# Tuning an antibody Fv against an MbcA/ParS/Xre family antitoxin

The target is an MbcA/ParS/Xre antitoxin family protein from an unclassified Aliiroseovarius, or possibly one domain of that protein.

Target sequence: MSNDDTKADIAEKAAILTKTALRAADQLGVCSNALGKILGVSASQISRFNAGAAVIDPRSKAGELAGLFLRAHQSLVTISGGNDGVARSWVSSPNIALGARPVDQMTTVKGLIQVVAYLDTRREPF

The binder is an antibody Fv, with a heavy chain (HC) and a light chain (LC).

Starting design: VH: EVQLVESGGGLVQPGGSLRLSCAASGYIIRKSRTHWVRQAPGKGLEWVARVIPSLGITSYNQKFKGRFTLSVDNSKNTAYLQMNSLRAEDTAVYYCARGALRWWGQGTLVTVSS VL: DIQMTQSPSSLSASVGDRVTITCRSSQSIGKFLGNKYLHWYQQKPGKAPKLLIYTASKLQSGVPSRFSGSGSGTDFTLTISSLQPEDFATYFCSQSQDYPWTFGQGTKVEIK

The two are predicted to dock like this:
Amino acid sequence: MSNDDTKADIAEKAAILTKTALRAADQLGVCSNALGKILGVSASQISRFNAGAAVIDPRSKAGELAGLFLRAHQSLVTISGGNDGVARSWVSSPNIALGARPVDQMTTVKGLIQVVAYLDTRREPF
Amino acid sequence: EVQLVESGGGLVQPGGSLRLSCAASGYIIRKSRTHWVRQAPGKGLEWVARVIPSLGITSYNQKFKGRFTLSVDNSKNTAYLQMNSLRAEDTAVYYCARGALRWWGQGTLVTVSS
Amino acid sequence: DIQMTQSPSSLSASVGDRVTITCRSSQSIGKFLGNKYLHWYQQKPGKAPKLLIYTASKLQSGVPSRFSGSGSGTDFTLTISSLQPEDFATYFCSQSQDYPWTFGQGTKVEIK
């Protein structure tokens, strides 16, 4: 692969990751401040992502956290049958097993992993 | 074809240790969840542990009080259950299973006897 | 922990009979987004369990339609509408709503 092809591939993956993460946050009712905490970036950086002025580098810590956030989102979409209202309600409602609202739990690395694991085992590929 | 094959069972004295293997084929173990479930002779099923290798998370039934350790070797596509301080009541057929327990191995018998 | 209790512990039946097995959980099943993480397995001697019914009422691929599941809350039922010779086995319910995942004690279905 040429260096230009590899660079274009990385840029395309970054754009897709950014768009997908923002769409997932919108679908779950996760505000810019909360999403910033989940991804480990400022609310200003989230605004830049929304405006198309910046992208999430898939190889960065924010990229890894975005991957985990999207894994939680995909599991929740599958479990809820695509019902955005049900998914939004779950993310914002206190959960006894998690000890917090899932959205609040996701604002730390450990908490995000716990939410992903919680949802992952409930997404049944039968 | 998805297959799981347990091995490593056998006769062991109380207080002893044994390592069970779960060799997976037809899928990538790192991309899935692996469970261990046991069944004492003539008895019901008991969930032991699970691992989610992609998240680095392992969970155990507290009944075993840290005597059992589940691990994965991704290069061998194999999960392991290390069992220490074995007791007579640990005598059972040990199954590994994938995901939501749709796919099971054939089981491997562990006998703990003096 | 969610305790799972099956009834009966064993039964004798003839080919062609309608067989009903019940499973009662110590806590309501279905609290996670309405999903009823209650499953039924068949086990023959010397063999691993085989999944029959998942999420209370969904028939696993390759399982005969004479098997069905129903229920909600704490009470769930497995029904075999017309018992066949290959159905003589032990049946287990299980829950995957909360860890540790737990199983009923089993119901042995024997030929009369």

The site is largely helical. It includes a hydrophobic patch around Ile79, Val86 and Trp90, a stretch from Ile113 to Arg122 with Arg71 nearby, and a tail ending in Glu124, Pro125 and Phe126.

Binder residues always carry HC or LC, and unprefixed residues belong to the target. Numbering runs sequentially along each chain and follows no antibody scheme. All structures and binding outcomes here are computed rather than measured, so they may be mistaken. Each trial makes one or more swaps in the parent sequence, meaning the best design so far.

## Trial 1: HC R33L + LC Y37L

This pair leaves predicted affinity for the target about as it is. HC Arg33 forms a salt bridge with Asp120 and a hydrogen bond to its backbone, whereas leucine only rests against Asp120, Thr121 and Glu124. LC Leu37 stays against Arg122 but lacks the hydroxyl that bonds tyrosine to that residue's backbone.

New contacts may offset these losses: HC Ser32 bonds to Glu124, and LC Thr55 meets Phe126. Neither swap is kept.

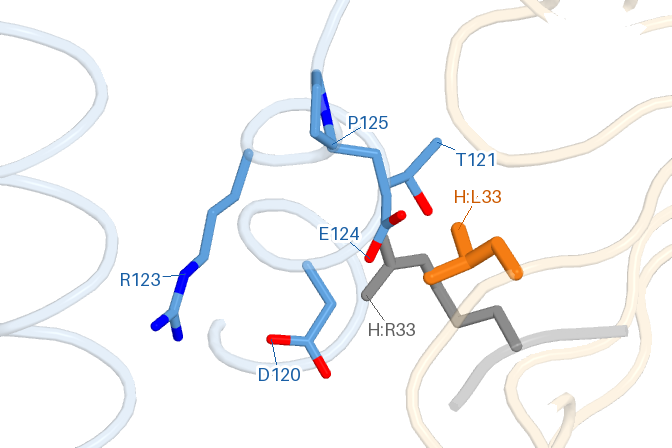
HC R33L beside Asp120, Thr121 and Glu124, with the old side chain gray, the new one orange and target residues blue. Here and below, any dashes link polar atoms that lie close in one sampled model; the description keeps to bonds found in a majority of the models.

## Trial 2: LC L33K

As far as binding the target goes, LC L33K is predicted to be strongly detrimental. LC Leu33 sits against Ile79, Val86 and Trp90, and with lysine there the binder cannot be placed reliably. A likely reason is the cost of pulling a charged group out of water and into a hydrophobic patch. The leucine stays.

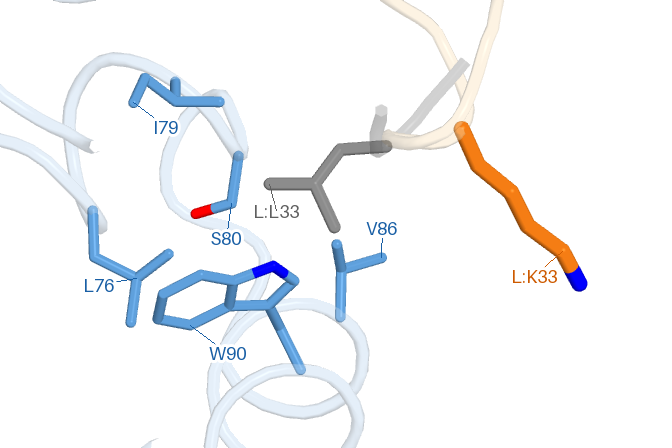
LC L33K with target residues Leu76, Ile79, Val86 and Trp90.

## Trial 3: HC S54N + HC I57F

Taken together, these swaps appear to disfavor modelled binding. Both lie in the second HC binding loop. HC Asn54 keeps the hydrogen bond that serine makes to Arg71, while HC Phe57 keeps isoleucine's contact with Ile113 and also reaches Ala117. The contacts do not explain the decline, and neither swap can be singled out. Both are dropped.

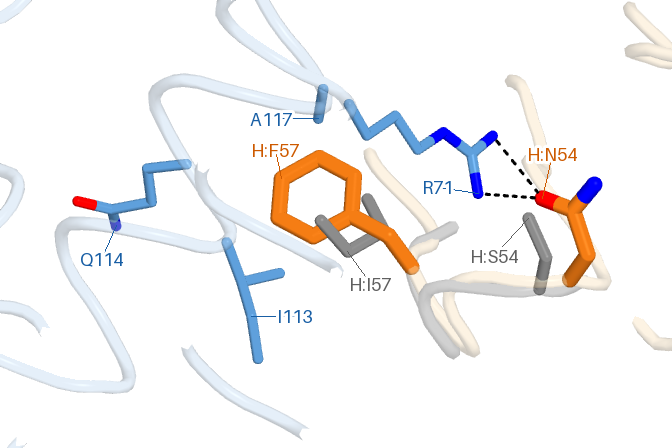
HC S54N + HC I57F with Arg71, Ile113 and Ala117.

## Trial 4: HC R33Q + HC I57M

Carrying these swaps, the binder is predicted to bind better than the parent sequence. HC Gln33 gives up arginine's salt bridge and backbone bond at Asp120, instead hydrogen bonding to Thr121 and lying against Thr121 and Glu124. At HC position 57, contact moves from Ile113 to Ala117. Elsewhere, HC Ser32 bonds to Glu124, HC Arg50 bonds to Thr121, and LC Tyr37 meets Phe126.

A shorter, neutral amide may let neighboring polar groups settle against the target, though the methionine could also contribute. Both swaps enter the parent sequence.

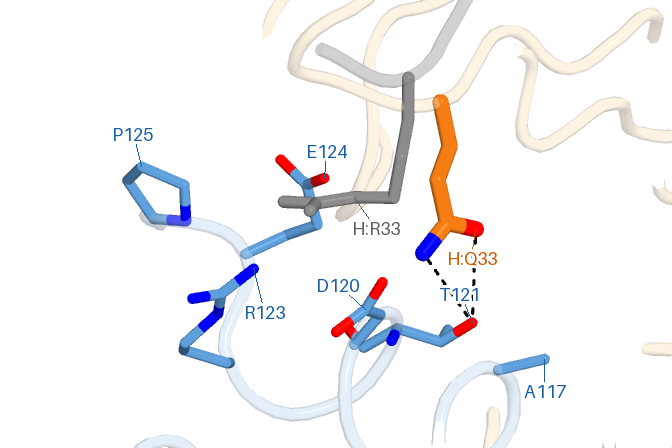
HC R33Q with Asp120, Thr121 and Glu124.

## Trial 5: LC T55Y

For LC T55Y, binding is expected to fall. Threonine and tyrosine both touch Phe126 from the second LC loop. After the swap, LC Tyr37 loses its contact with Phe126, although LC Leu51 gains one and HC Gln33 bonds to the Asp120 backbone. The added ring may crowd the arrangement around the target's last residue. LC Thr55 is retained.

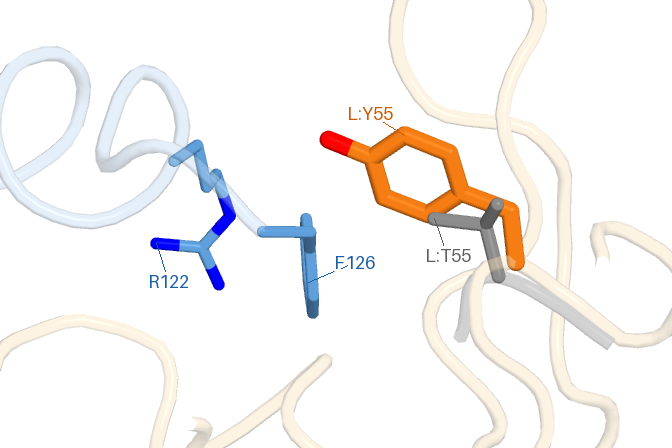
LC T55Y with Arg122 and Phe126.

## Trial 6: HC Q33N + HC M57S

These shorter side chains leave predicted affinity roughly where it is. HC Asn33 hydrogen bonds to Asp120 and Glu124 in place of Thr121, and HC Ser57 only grazes Ala117, where methionine sits snugly.

The bonds from HC Ser32 to Glu124, HC Arg50 to Thr121 and LC Ser96 to Arg122 disappear. In exchange, HC Ile52 meets Asp120, LC Leu51 meets Phe126, and LC Asn35 bonds to the Ile79 backbone. Gains and losses seem to balance, and the parent sequence stands.

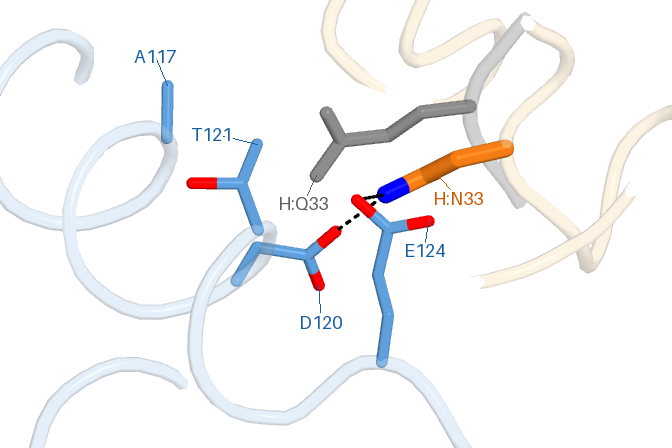
HC Q33N with Asp120, Thr121 and Glu124.

## Trial 7: HC L55Q + HC R102Y

Where predicted binding is concerned, this combination is severely detrimental. In the parent sequence, HC Leu55 lies against Arg71, Val116 and Ala117, while HC Arg102 rests on Phe126 and bonds to its backbone. The variant yields no dependable bound structure, so its contacts are unknown. Glutamine may suit the largely nonpolar surface poorly, or tyrosine may fit badly beside the tail. Neither is carried forward.

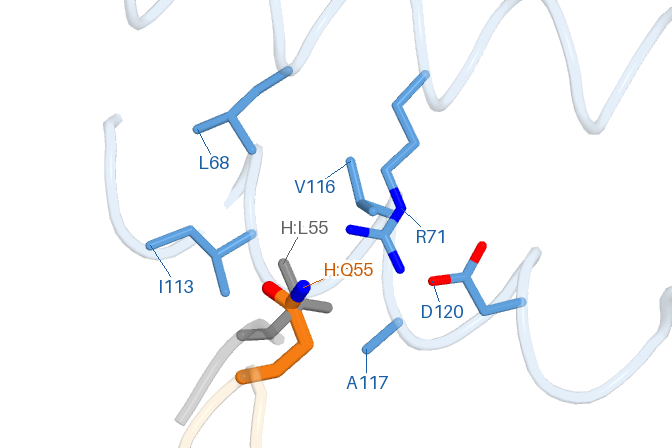
HC L55Q with Arg71, Val116 and Ala117.

## Trial 8: LC F32I

Taken on its own, LC F32I appears to favor computed binding. From the first LC loop, phenylalanine touches Ile79, Trp90, Tyr118, Leu119 and Arg122. Isoleucine keeps only Tyr118 and Arg122, while LC Leu51 gains contact with Phe126.

The lost contacts do not account for an improvement. Perhaps a smaller side chain that is still hydrophobic lets the light chain seat more comfortably. LC Ile32 joins the parent sequence.

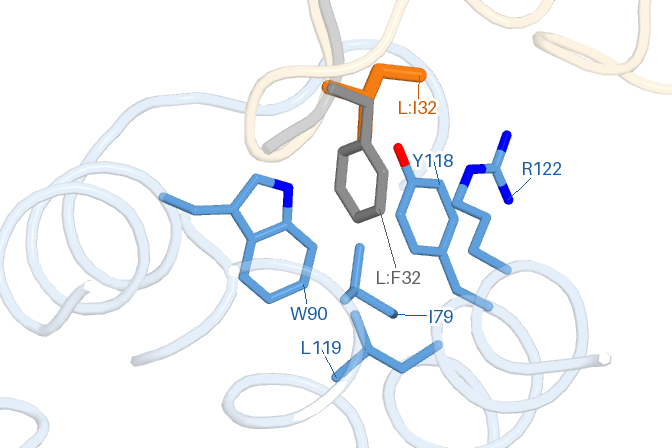
LC F32I with Ile79, Trp90, Tyr118, Leu119 and Arg122.

## Trial 9: HC I52K + HC L55V

With this pair, the binder is greatly impaired in predicted binding relative to the parent sequence. HC Ile52 rests on Ala117, whereas lysine bonds to the Asp120 backbone and forms a salt bridge with Glu124, but also brings its positive charge close to Arg71. HC Val55 loses leucine's contacts with Arg71, Val116 and Ala117 and merely brushes Asp120.

HC Gln33 and HC Arg50 also lose their bonds to Thr121. Charge repulsion and lost contacts plausibly outweigh the new salt bridge, and both swaps are discarded.

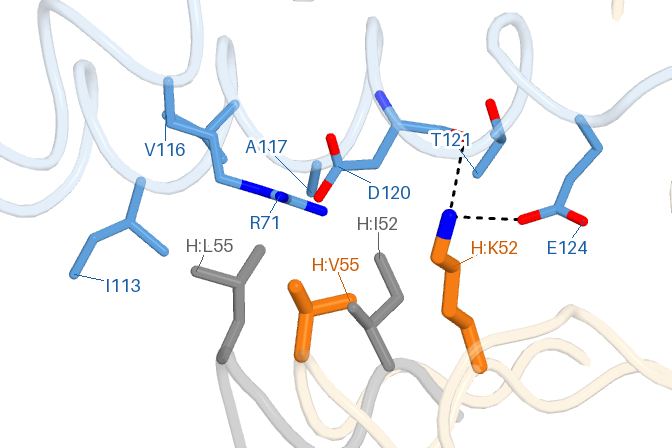
HC I52K + HC L55V with Arg71, Val116, Ala117, Asp120 and Glu124.

## Trial 10: HC R102Q

For HC R102Q, the prediction is that binding falls sharply. In the third HC loop, glutamine touches Pro125, giving up arginine's contact and backbone bond with Phe126. HC Gln33 and HC Ala100 both lose their hold on Glu124, which suggests a wider disturbance along the tail. HC Leu55 now reaches Ile113 and LC Asn35 bonds to the Ile79 backbone, apparently without making up the difference. The arginine remains.

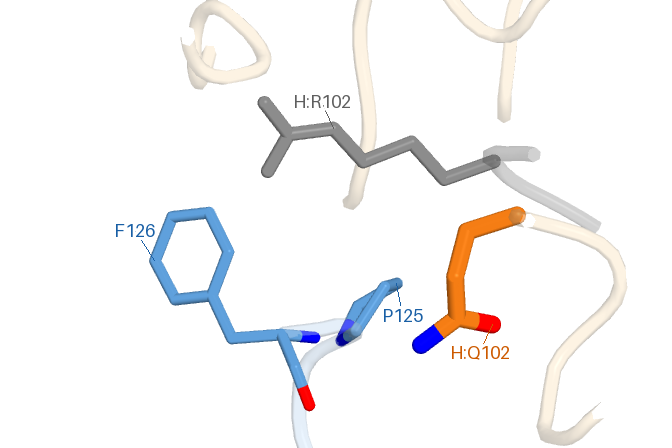
HC R102Q with Pro125 and Phe126.

## Trial 11: HC S32Y + LC G34D

These swaps weaken predicted affinity for the target. HC Ser32 hydrogen bonds to Glu124, but the much larger tyrosine only skims Glu124 and Pro125. LC Asp34 presses on Val86, which glycine hardly reaches, placing a charge beside a hydrophobic side chain.

LC Tyr99 gains a bond to Thr121 as HC Arg50 loses one, and HC Trp103 leaves Pro125. Either swap could be responsible for the decline, and neither is kept.

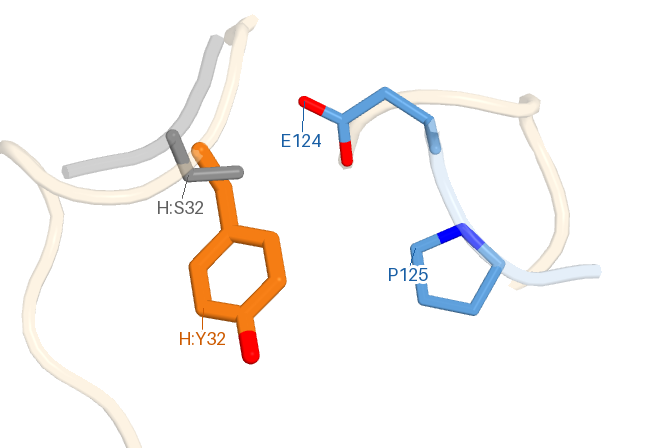
HC S32Y with Glu124 and Pro125.

## Trial 12: HC R102G

As far as modelled binding goes, HC R102G is about neutral. Glycine loses arginine's backbone bond to Phe126 and scarcely touches that residue, but HC Trp103 now lies against it.

The lost bond alone therefore cannot explain the glutamine result in trial 10. Glycine may leave room for the neighboring tryptophan to compensate, where glutamine does not. With no clear gain, the parent sequence keeps HC Arg102.

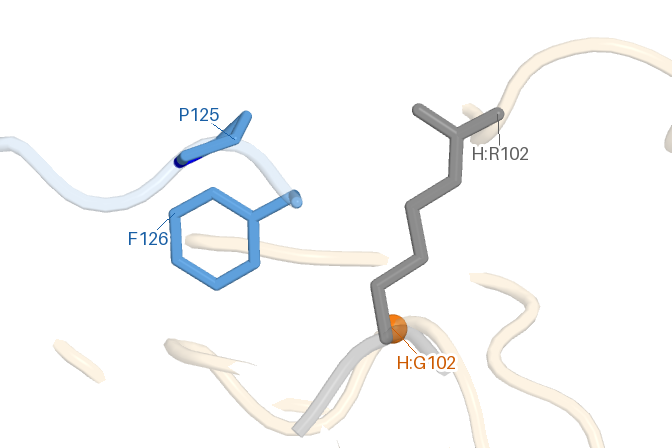
HC R102G with Pro125 and Phe126.

## Trial 13: LC I32F + LC Y37L

Taken as a pair, these swaps appear to disfavor predicted binding heavily. LC Phe32 recovers its broad contacts in the hydrophobic patch. LC Leu37 still touches Arg122 but loses tyrosine's contact with Phe126, and HC Gln33 and HC Ala100 again come away from Glu124.

Undoing the gain from trial 8 probably explains part of the drop. The share due to LC Y37L is uncertain, since it is tolerated in different company in trial 1. The parent sequence is unchanged.

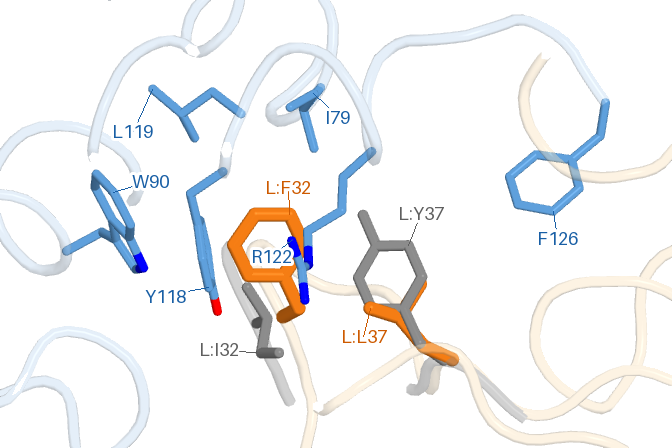
LC I32F + LC Y37L with Ile79, Trp90, Tyr118, Arg122 and Phe126.

## Trial 14: HC M57S + LC Y99E

Carrying these swaps, the binder improves on the parent sequence in predicted binding. HC Ser57 reduces methionine's contact with Ala117 to a light touch. In the third LC loop, LC Tyr99 only brushes Thr121, and glutamate makes no stable target contact.

The benefit may be indirect. HC Gln33, LC Asn35 and LC Tyr37 gain hydrogen bonds to the backbones of Asp120, Ile79 and Arg122, respectively. Meanwhile, HC Gln33 loses its bonds to Thr121 and Glu124, and HC Ser32 loses its bond to Glu124. Neither swap is tested alone, and both are kept.

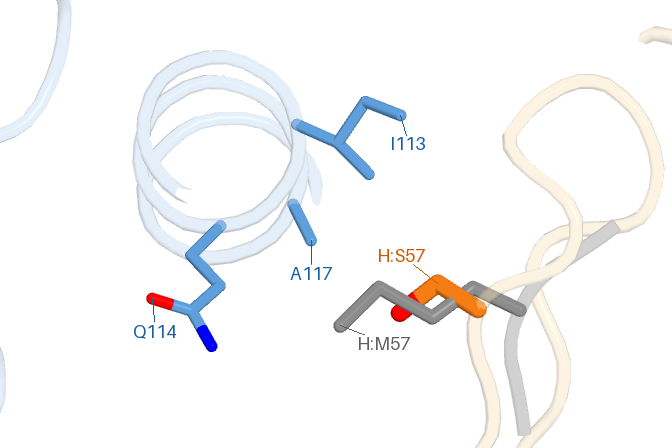
HC M57S with Ile113, Gln114 and Ala117.

## The resulting design: HC R33Q + HC I57S + LC F32I + LC Y99E

The design from trial 14 is the best overall. It is predicted to bind far better than the starting design, and its interface is modelled with confidence.

Final design: VH: EVQLVESGGGLVQPGGSLRLSCAASGYIIRKSQTHWVRQAPGKGLEWVARVIPSLGSTSYNQKFKGRFTLSVDNSKNTAYLQMNSLRAEDTAVYYCARGALRWWGQGTLVTVSS VL: DIQMTQSPSSLSASVGDRVTITCRSSQSIGKILGNKYLHWYQQKPGKAPKLLIYTASKLQSGVPSRFSGSGSGTDFTLTISSLQPEDFATYFCSQSQDEPWTFGQGTKVEIK

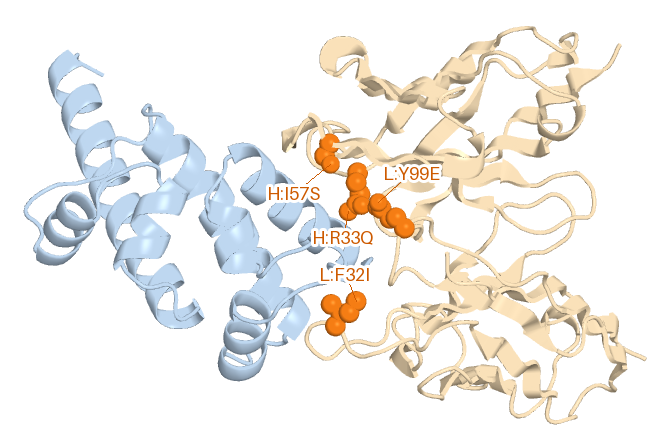
The whole final complex, with the target pale blue, the binder pale orange and side chains that differ from the start as orange spheres.

## What this target wants from a binder

The predictions favor aliphatic side chains in two areas. LC Leu33 covers Leu76, Ile79, Val86 and Trp90, while LC Ile32 rests on Tyr118 and is preferred to phenylalanine. HC Ile52 and HC Leu55 gather around Ala117, although their importance is inferred only from paired swaps.

Around these, the favored design uses neutral hydrogen-bonding residues. HC Ser54 bonds to Arg71, the LC Gln97 backbone bonds to Arg122, and HC Gln33, LC Asn35 and LC Tyr37 reach the target's backbone. Beside Phe126, HC position 102 accepts arginine or glycine. Serine at HC position 57 and glutamate at LC position 99 are favored together, despite making little direct contact.

The predictions argue against lysine at LC position 33, glutamine at HC position 102 and tyrosine at LC position 55. Less directly, they discourage positive charge near Arg71 and a shorter or polar replacement for HC Leu55. An extra salt bridge or a broader contact does not by itself promise better predicted binding at this site.